How can a small helical protein grip a surface where greasy side chains lie among charged and polar ones? Burying grease is favorable, but burying polar groups is costly unless they find partners. That is the problem facing a 70-residue minibinder at this site on an HD domain-containing protein from Gammaproteobacteria. All structures and binding effects here are a prediction model's estimates, not measurements.

Target: MTDDHSTGLDAPANDPMVTGIVDRLRRELDASLSYHRPAHTEDVVQQALTLAKLDALDAHSMLLIAVAAAFHDAGFLVTRSGHESVGADMATAAMAKDKRFSQKDIDIVANMIMDTQVYQTGAVHRSNTPLSAWLLDADLANFGRDDFFEQFHLVALENKIEPECLVSATIDLMDRHTWQSPAGSACFESKKHKNREALTQASF

Starting binder: MKKKSSEEEEEEEEKMEKAFKKFQKLNKKYKELKKKKGKNSPEIKKVLEKIRKMNIYFLLYFLQLFIPRR

A model of the two together, with the target as the first chain:
Amino acid sequence: MTDDHSTGLDAPANDPMVTGIVDRLRRELDASLSYHRPAHTEDVVQQALTLAKLDALDAHSMLLIAVAAAFHDAGFLVTRSGHESVGADMATAAMAKDKRFSQKDIDIVANMIMDTQVYQTGAVHRSNTPLSAWLLDADLANFGRDDFFEQFHLVALENKIEPECLVSATIDLMDRHTWQSPAGSACFESKKHKNREALTQASF
Amino acid sequence: MKKKSSEEEEEEEEKMEKAFKKFQKLNKKYKELKKKKGKNSPEIKKVLEKIRKMNIYFLLYFLQLFIPRR
């Protein structure tokens, strides 16, 4: 038996820190956020943990990924602009009260959350931690899933954009995007290509 | 890699805001044309081509739902 604080948790998704912030999102998040709703955060937590398990990450890494995923959009409780930075600050504050996390752990989680921002040039994401790949792949996993068009419409709705006006931007994002983890590539690459082609042919 | 000054960052942000406002106007025009003329009209094709020719990168930056704060 290890002395790792996470050994008492069979599923990191059930950690009180994770469930606590998700519960707060359900109570307090602006209901008009059709894409960035609490269900999105829950999906990203589950998806990131699934990918991390497939790539055989250890239990502590999976806990850090779950915390980062749970907090990555928590900044929407405060602001749309710069929500990543606010979410990173919220995760930092919560983790600082918990003796399971070293300062190094806190810095990794904060930087994972900051890594979810989209960059103006070059690659869509920049991975600045050893754990970011799984969160980043989970955050954009809908590109490679059957729910792609459902999520596309939710983005359009949230931003009050006609879906056809969002098409070229979405294609550009998909073309610049690459999967960051082995599991992400293996799970999503084929369906992402099919979704991109379907989007180019779509009529709304 | 050369870091941008704070003046260069402010100028770039201002360009992105202007481009986003232009996109919002084209989106509104698309909506009006779709209602009046249908989505297969030459006018809609011109609006969509204008959107396609814009710096779509800035749209992804704003549309993925963060707006940079100073």
């Amino acid at each position: 038996m290890t002395d790792d604080h996470s050994t008492g948790l069979d599923a990191p998704a059930n950690d009180p820190m994770v469930t606590g912030i998700v519960d707060r999102l359900r109570r307090e998040l602006d209901a008009s956020l059709s894409y960035h709703r609490p269900a999105h955060t829950e999906d990203v937590v589950q998806q990131a943990l699934t990918l991390a398990k497939l790539d055989a990450l250890d239990a502590h890494s999976m806990l850090l990924i779950a915390v980062a995923a749970a907090f990555h959009d928590a900044g929407f409780l405060v602001t749309r602009s710069g929500h990543e930075s606010v979410g990173a600050d919220m995760a930092t504050a919560a983790m600082a009260k918990d003796k399971r996390f070293s300062q190094k752990d806190i810095d990794i989680v904060a930087n994972m959350i900051m890594d979810t921002q989209v960059y103006q040039t070059g690659a869509v994401h920049r991975s600045n931690t050893p754990l970011s790949a799984w969160l980043l792949d989970a955050d954009l996993a809908n590109f490679g899933r059957d729910d792609f068009f459902e999520q596309f419409h939710l983005v359009a709705l949230e931003n009050k954009i006609e879906p056809e006006c969002l098409v070229s931007a979405t294609i550009d994002l998909m073309d610049r995007h690459t999967w960051q983890s082995p599991a992400g590539s293996a799970c999503f690459e084929s369906k992402k290509h099919k979704n991109r082609e379907a989007l180019t042919q779509a009529s709304f | 890699m050369k870091k941008k000054s704070s003046e260069e960052e402010e100028e770039e942000e201002e360009k992105m805001e202007k481009a986003f406002k232009k996109f919002q106007k084209l989106n509104k025009k698309y909506k009006e044309l779709k209602k009046k003329k249908g989505k297969n009209s030459p006018e809609i094709k011109k609006v969509l081509e204008k959107i396609r020719k814009m710096n779509i990168y800035f749209l992804l930056y704003f549309l993925q739902l963060f707006i940079p704060r100073r």

The starting binder is the first baseline. Substitutions carry forward only when a design is predicted to beat the current baseline.

## Design 1

Problem: Binder Lys31 rests against target Glu162 and Ile67 against Ser81, while Arg69 has no steady partner. For predicted binding, is K31L+I67P+R69E an upgrade or a downgrade?

Solution: A large downgrade. Leu31 still meets target Glu162, but Pro67 lies against Arg80 and Glu69 is unpartnered. The binder shifts, losing Asn27's hydrogen bond to the target's Lys160 backbone. Removing a positive charge beside glutamate or stiffening the tail with proline may be responsible.

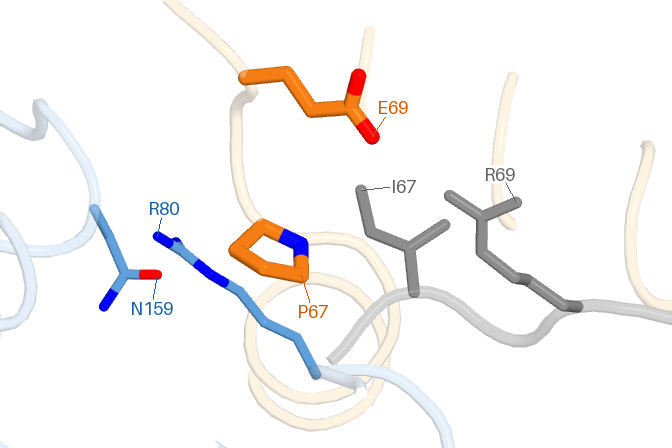
I67P+R69E (old side chains gray, new orange) near target Arg80 and Asn159 (blue), with the old binder overlaid on the new pose. The close-ups each come from a single predicted structure, whose polar contacts are dashed; the text goes by what most predictions agree on, which may be fewer bonds.

## Design 2

Problem: Binder Lys39 hydrogen-bonds to target Ser203 and the Phe204 backbone. Glu12 grazes target Gln120, and Leu65 brushes His36, Arg80 and His83. What does E12A+K39R+L65A do to predicted affinity?

Solution: It lowers it. The pose moves, neither alanine holds a contact, and Arg39 only skims target Ser203. Losing the lysine's hydrogen bonds may contribute.

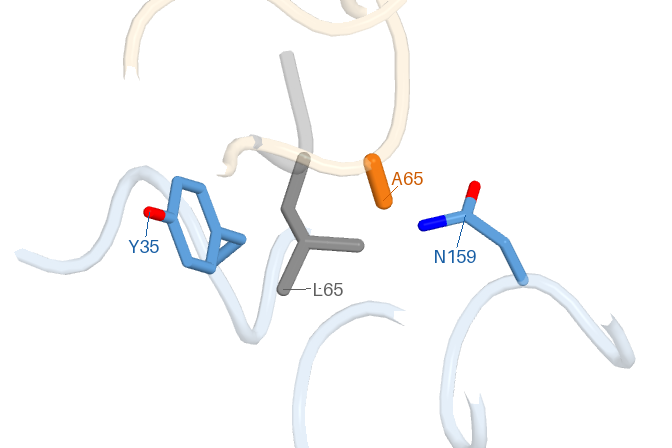
L65A near target Tyr35 and Asn159, with the old binder overlaid on the new pose.

## Design 3

Problem: In the binder's third helix, Leu63 touches target Asn159 and Ile161, and Gln64 touches Val118. Just beyond, Phe66 meets target Gln117. Should L63W+Q64F+F66G go into affinity maturation?

Solution: Yes, it is predicted to boost binding and becomes the baseline. The binder resettles, with Trp63 among target Tyr35, Phe143, Phe152, Val155, Thr170 and Leu173, hydrogen-bonding to Thr170 and, through its backbone, His36. Phe64 contacts target Val118, His125, Leu140 and Leu173, while Gly66 grazes Glu84. The rings probably fill a hydrophobic pocket, perhaps helped by glycine's flexibility, though their separate contributions are unknown.

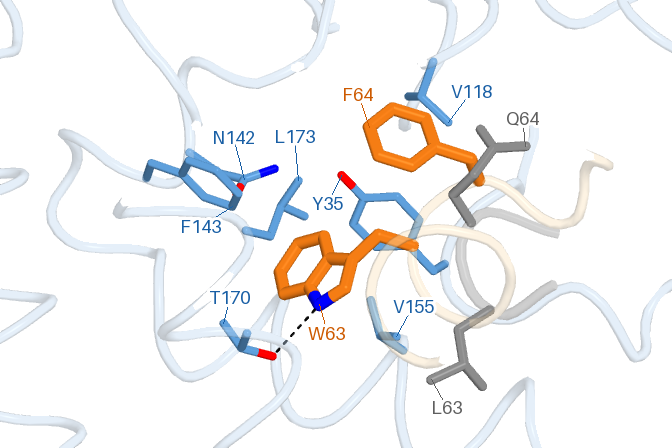
L63W+Q64F with target Tyr35, Val118, Phe143, Thr170 and Leu173, the old binder overlaid on the new pose.

## Design 4

Problem: Leu48, in the binder's second helix, lies against target Glu164 and Cys165, and Trp63 occupies the aromatic pocket. Is L48W+W63S expected to bind better or worse than the baseline?

Solution: Far worse. No reliable bound arrangement emerges, so new contacts cannot be read. Serine would leave the pocket largely empty, the likeliest cause, although Trp48 could also crowd the interface.

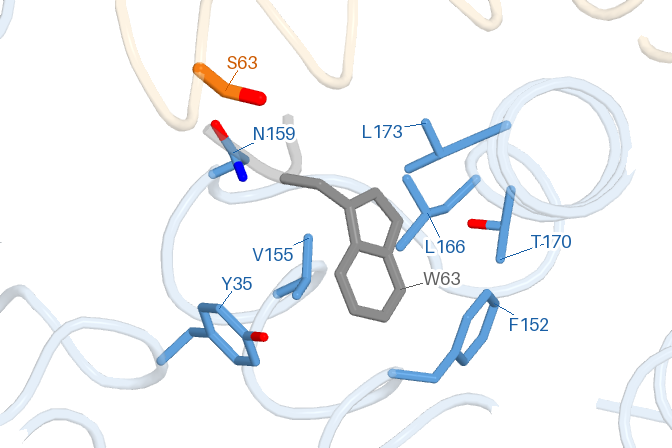
W63S overlaid on the baseline pose, with target Tyr35, Phe152, Val155, Thr170 and Leu173.

## Design 5

Problem: Tyr30, in the binder's first helix, covers target Glu162, Glu164 and Cys165 and hydrogen-bonds to Glu164. Binder Ile51 also touches Cys165. Is Y30A+I51L a predicted upgrade?

Solution: No, it is a downgrade. Leu51 keeps its contact, but Ala30 scarcely reaches target Cys165. A new salt bridge from binder Lys34 to target Glu162 apparently cannot replace the tyrosine's ring and hydroxyl.

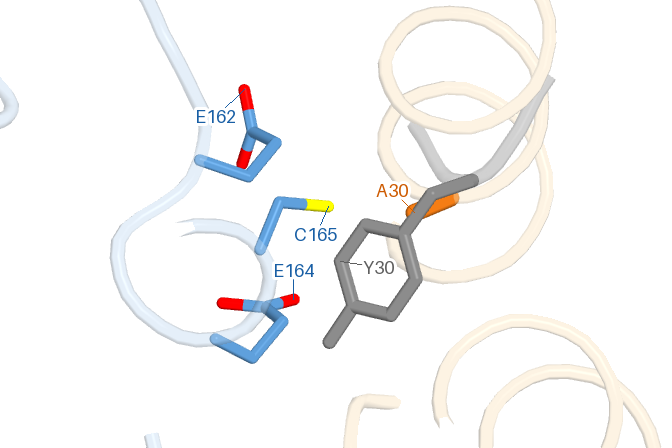
Y30A beside target Glu162, Glu164 and Cys165.

## Design 6

Problem: Binder Asn55 has no steady partner, and Leu59 touches target Ala169. Arg69 now lies along target Gln117 and Tyr119, hydrogen-bonding to Tyr119 and pairing backbones with Val118 and Gln120. Is predicted binding stronger or weaker with N55A+L59A+R69E?

Solution: Much weaker. Ala55 brushes the target, and Ala59 still meets Ala169. Glu69 keeps the packing and backbone pairing but loses the bond to target Tyr119, while binder Pro68 loses its backbone bond to Gln120. Charge reversal near target Asp115 may loosen the tail, though the alanines could share the blame.

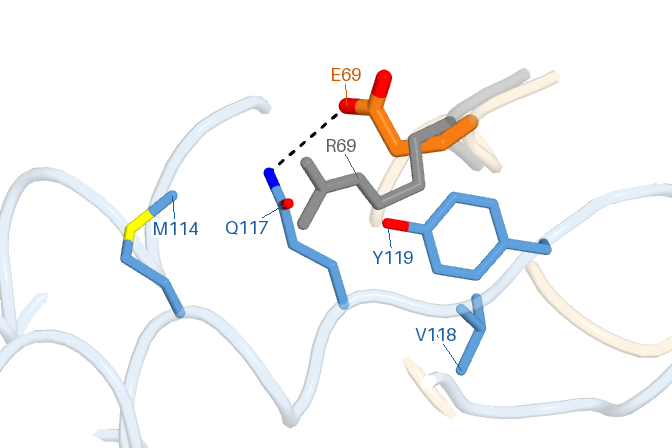
R69E beside target Met114, Gln117, Val118 and Tyr119.

## Design 7

Problem: Binder Leu59 touches target Ala169. Phe62 contacts target Asn159, Ile161 and Leu166, and Leu65 contacts His36, Phe76 and Glu158. Does L59R+F62Y+L65Y upgrade or downgrade modelled binding?

Solution: It downgrades it. Yet Arg59 adds a salt bridge to target Asp172, Tyr62 keeps the old contacts, and Tyr65 hydrogen-bonds to target Arg80, Glu158 and Asn159. These contacts do not explain the decline, though stripping water from polar groups may cost more than the bonds repay.

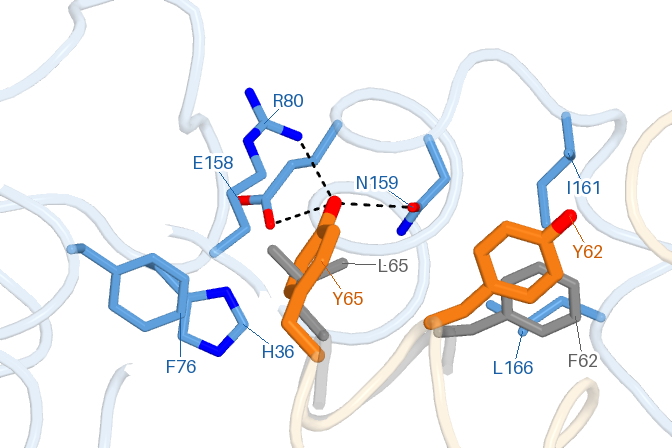
L65Y+F62Y among target His36, Phe76, Arg80, Glu158, Asn159 and Leu166.

## Design 8

Problem: Binder Phe23 rests on target Ile161 and Cys165, Ile51 on Cys165, and Leu65 on His36, Phe76 and Glu158. How does F23W+I51L+L65M affect predicted affinity?

Solution: It lowers it sharply. All three positions keep their partners, Met65 also reaches target Leu33 and Arg80, and binder Asn55 gains a hydrogen bond to target Ser168. The contacts reveal no cause; side-chain shape may matter in ways they miss.

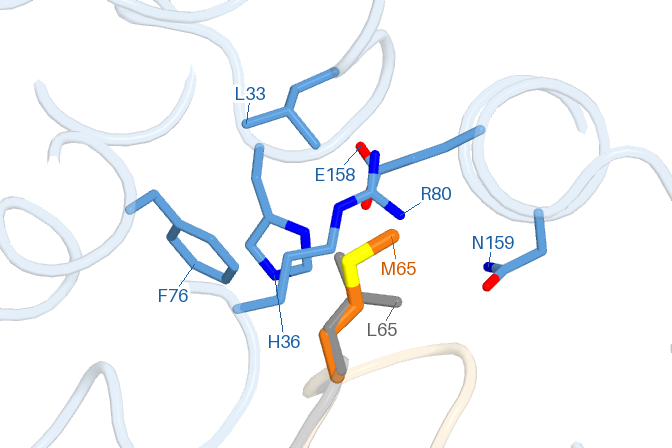
L65M among target Leu33, His36, Phe76, Arg80 and Glu158.

## Design 9

Problem: Binder Lys39 hydrogen-bonds to target Ser203, and Phe64 nestles against Val118, His125, Leu140 and Leu173. Does K39E+F64L belong in affinity maturation?

Solution: No, it is predicted to undermine binding. Glu39 loses the hydrogen bond and sits near the like charge of target Glu164. Leu64 gives up the ring's partners and merely brushes target His36. Repulsion and lost hydrophobic burial are both plausible causes.

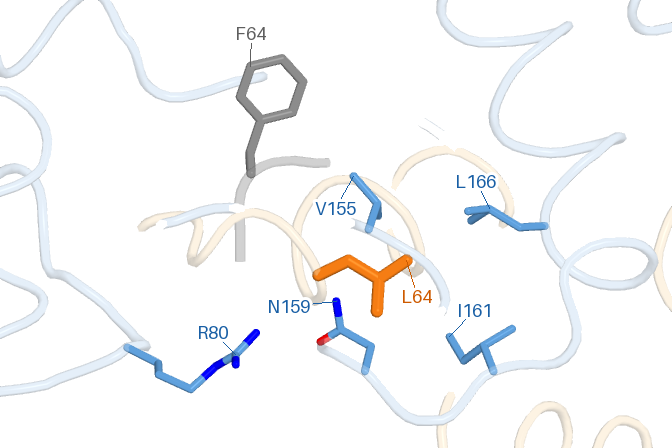
F64L with target Arg80, Val155, Asn159, Ile161 and Leu166, the old binder overlaid on the new pose.

## Design 10

Problem: Binder Glu12 hydrogen-bonds to target Gln120. Asn27 touches target Ile161 and Cys165 and bonds to the Glu162 backbone, while Asn55 has no steady partner. Before ordering E12Y+N27Q+N55A, should you expect better or worse binding?

Solution: Worse, by prediction. Gln27 adds a bond to the target's Lys160 backbone, but Tyr12 only grazes Gln120 and Ala55 only grazes Asp172. Binder Leu48 also leaves target Cys165. The lost bond and packing may outweigh the gains.

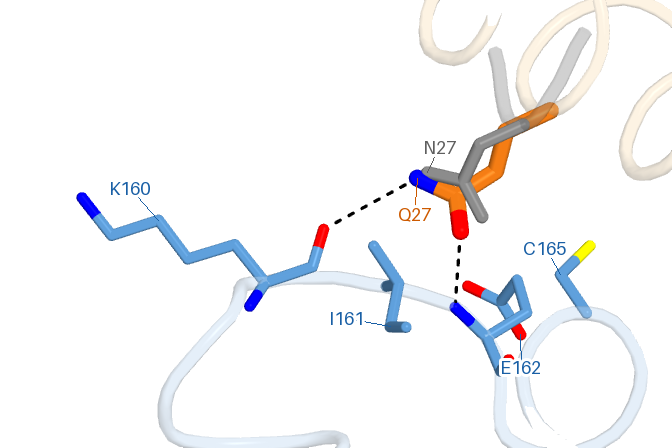
N27Q beside target Lys160, Ile161, Glu162 and Cys165.

## Design 11

Problem: Binder Phe20 has no steady target contact. Phe62 touches target Asn159, Ile161 and Leu166 and bonds to Asn159 through its backbone. Is F20Y+F62L an upgrade for computed binding?

Solution: Yes, and it becomes the baseline. Tyr20 hydrogen-bonds to both the side chain and backbone of target Asn159, while Leu62 keeps its partners except Ile161. Binder Gln24 gains a bond to the target's Asn159 backbone, and Arg69 to the Met114 backbone. The added hydroxyl probably anchors the first helix, and the smaller leucine may give it room.

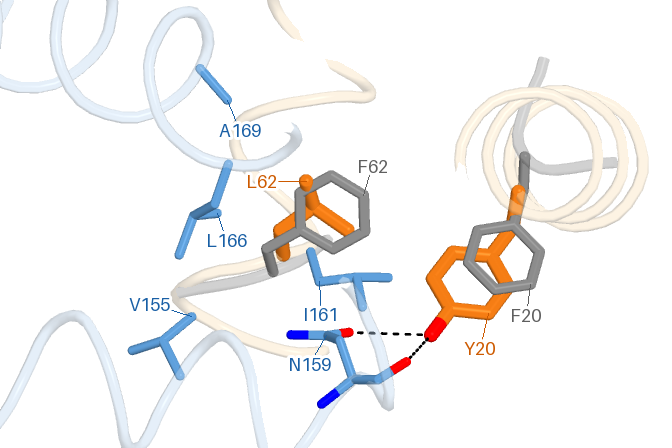
F62L+F20Y near target Val155, Asn159, Ile161 and Leu166.

## Design 12

Problem: Binder Ile51 touches target Cys165, and Leu65 lies among His36, Phe76, Arg80 and Glu158. Should I51A+L65N give stronger or weaker predicted binding?

Solution: Much weaker. Ala51 hardly reaches target Cys165 and Ser168. Asn65 hydrogen-bonds to target Arg80 but leaves His36 and Glu158, and binder Tyr20 loses its bond to the Asn159 side chain. Reduced nonpolar packing at both positions is a likely cause.

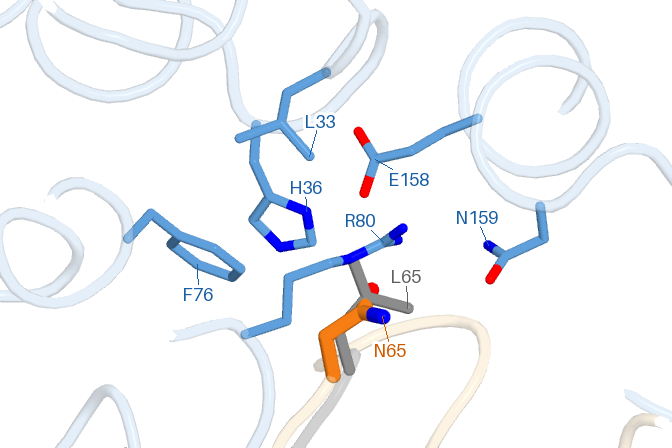
L65N near target His36, Phe76, Arg80 and Glu158.

## Design 13

Problem: Binder Glu12 now only skims target Gln120, and Gln24 hydrogen-bonds to the target's Asn159 backbone. Is E12R+Q24E a predicted upgrade or downgrade?

Solution: A downgrade. Arg12 brushes target Gln117 and Gln120, Glu24 has no steady partner, and binder Tyr20, Pro68 and Arg69 each lose a hydrogen bond. Unlike glutamine, charged glutamate cannot donate to a backbone carbonyl, which probably explains the lost link to target Asn159.

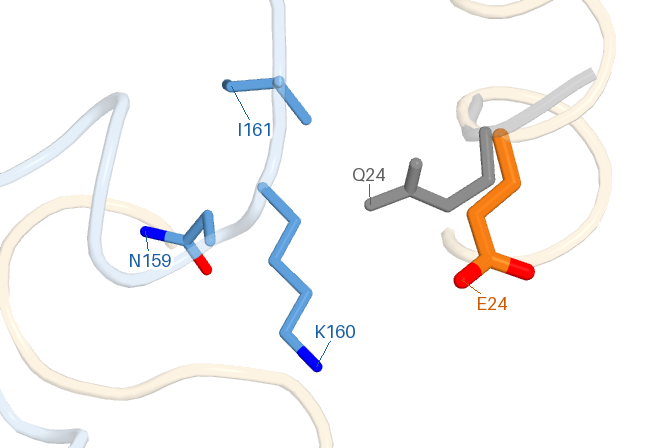
Q24E beside target Asn159, Lys160 and Ile161.

## Design 14

Problem: Binder Lys3 has no steady partner, Glu12 grazes target Gln120, and Leu48 rests on Cys165. What happens to modelled affinity with K3R+E12Y+L48I?

Solution: It falls. Tyr12 settles against target Gln120, but Arg3 only brushes Ser85, and Ile48 only brushes Glu164 and Cys165. Binder Pro68 and Arg69 lose bonds to target Gln120 and Met114. Isoleucine's branching may fit poorly, or the tyrosine may disturb the tail.

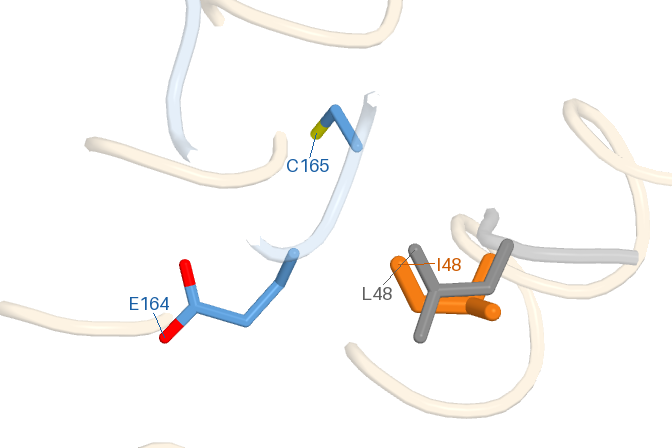
L48I beside target Glu164 and Cys165.

## Design 15

Problem: Binder Glu9 is unpartnered, and Ile56 touches target Asp172. Tyr30 covers target Glu162, Glu164 and Cys165, bonding to Glu164. Should E9N+Y30W+I56V advance to affinity maturation?

Solution: No, it is expected to weaken binding. Asn9 stays unpartnered, and Val56 scarcely reaches target Asp172 and Arg176. Trp30 retains the packing without the hydrogen bond. Together with Y30A, this suggests that the tyrosine hydroxyl matters, though neither design isolates it.

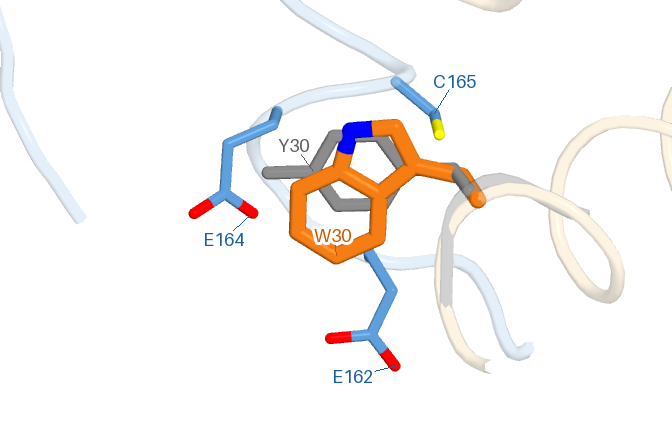
Y30W beside target Glu162, Glu164 and Cys165.

## Design 16

Problem: Binder Asn27 touches target Ile161 and Cys165 and bonds to the Glu162 backbone. Leu59 meets target Ala169, and Phe64 contacts Val118, Val124, His125, Leu140 and Leu173. Is N27E+L59A+F64N predicted to bind better or worse?

Solution: Far worse. Ala59 and Glu27 keep their contacts, but Glu27 brings negative charge close to target Glu162. Asn64 moves to target His36, Phe76 and Arg80, bonding to Arg80, while binder Tyr20 and Gln24 release Asn159. As with F64L, vacating the ring's hydrophobic site probably hurts, here compounded by repulsion.

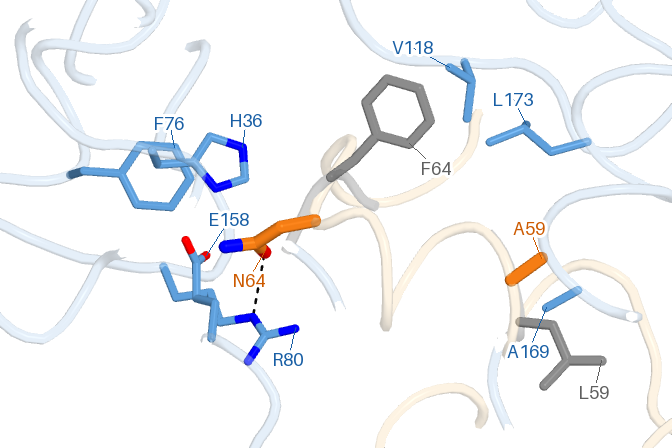
F64N+L59A with target His36, Phe76, Arg80, Val118, Ala169 and Leu173.

## Design 17

Problem: Binder Lys3 is unpartnered, and Leu60 touches target Leu173. Arg69 runs along target Gln117 to Gln120, forms a salt bridge with Asp115 and bonds to the Met114 backbone. Is K3Y+L60P+R69E a predicted upgrade?

Solution: No, it is a large downgrade. Neither Tyr3 nor Pro60 holds a contact, and Glu69 only grazes target Gln120. Proline probably distorts the binder's third helix, while glutamate would repel target Asp115.

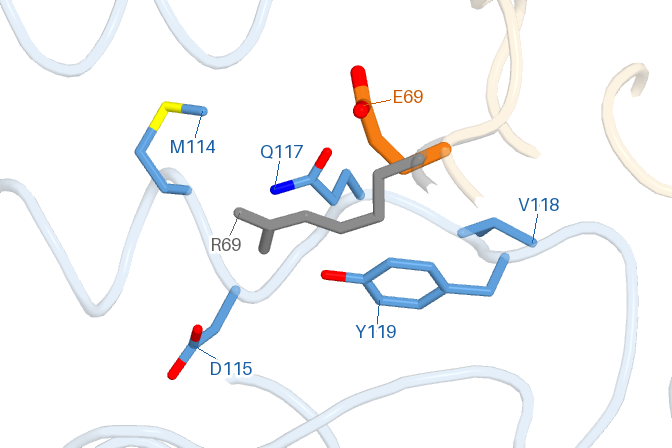
R69E beside target Met114, Asp115, Gln117, Val118 and Tyr119.

## What the target wants

Design 11 is the best overall. It carries F20Y+F62L+L63W+Q64F+F66G, has a confidently modelled interface and is predicted to bind far better than the start.

Final binder: MKKKSSEEEEEEEEKMEKAYKKFQKLNKKYKELKKKKGKNSPEIKKVLEKIRKMNIYFLLYLWFLGIPRR

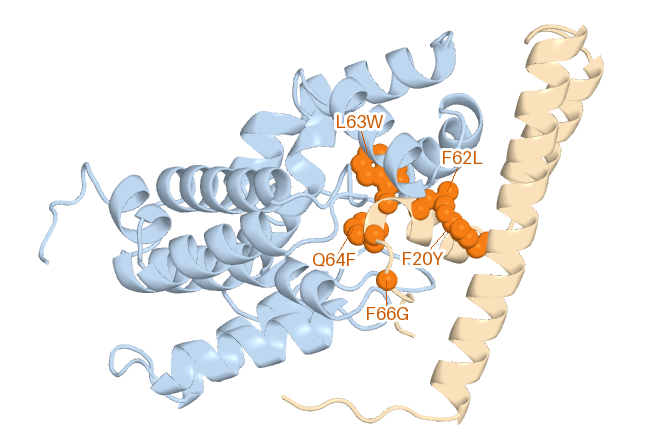
The final complex, with the target pale blue, the binder pale orange and side chains that differ from the start as orange spheres.

Because substitutions come in groups, preferences at single positions remain inferences. The predictions chiefly favor large aromatics on the binder's third helix: Trp63 among target Tyr35, Phe143 and Phe152, and Phe64 against Val118, Leu140 and Leu173. Leucines at binder positions 60, 62 and 65 surround them. Binder Phe23, Leu48 and Ile51 cover target Cys165 with nonpolar side chains, and even conservative swaps there appear only in weaker designs.

Around that core, the predictions favor well-placed hydrogen-bond donors and positive charge: binder Tyr20 and Gln24 for target Asn159, Asn27 for the Glu162 backbone, Tyr30 for Glu164, Lys39 for Ser203, and Arg69 for Met114 and Asp115.

They argue against shrinking the aromatic anchors, putting proline in the third helix, and placing glutamate at binder positions 24, 27, 39 or 69. Extra contacts alone are no sign of better predicted binding, especially at binder position 65.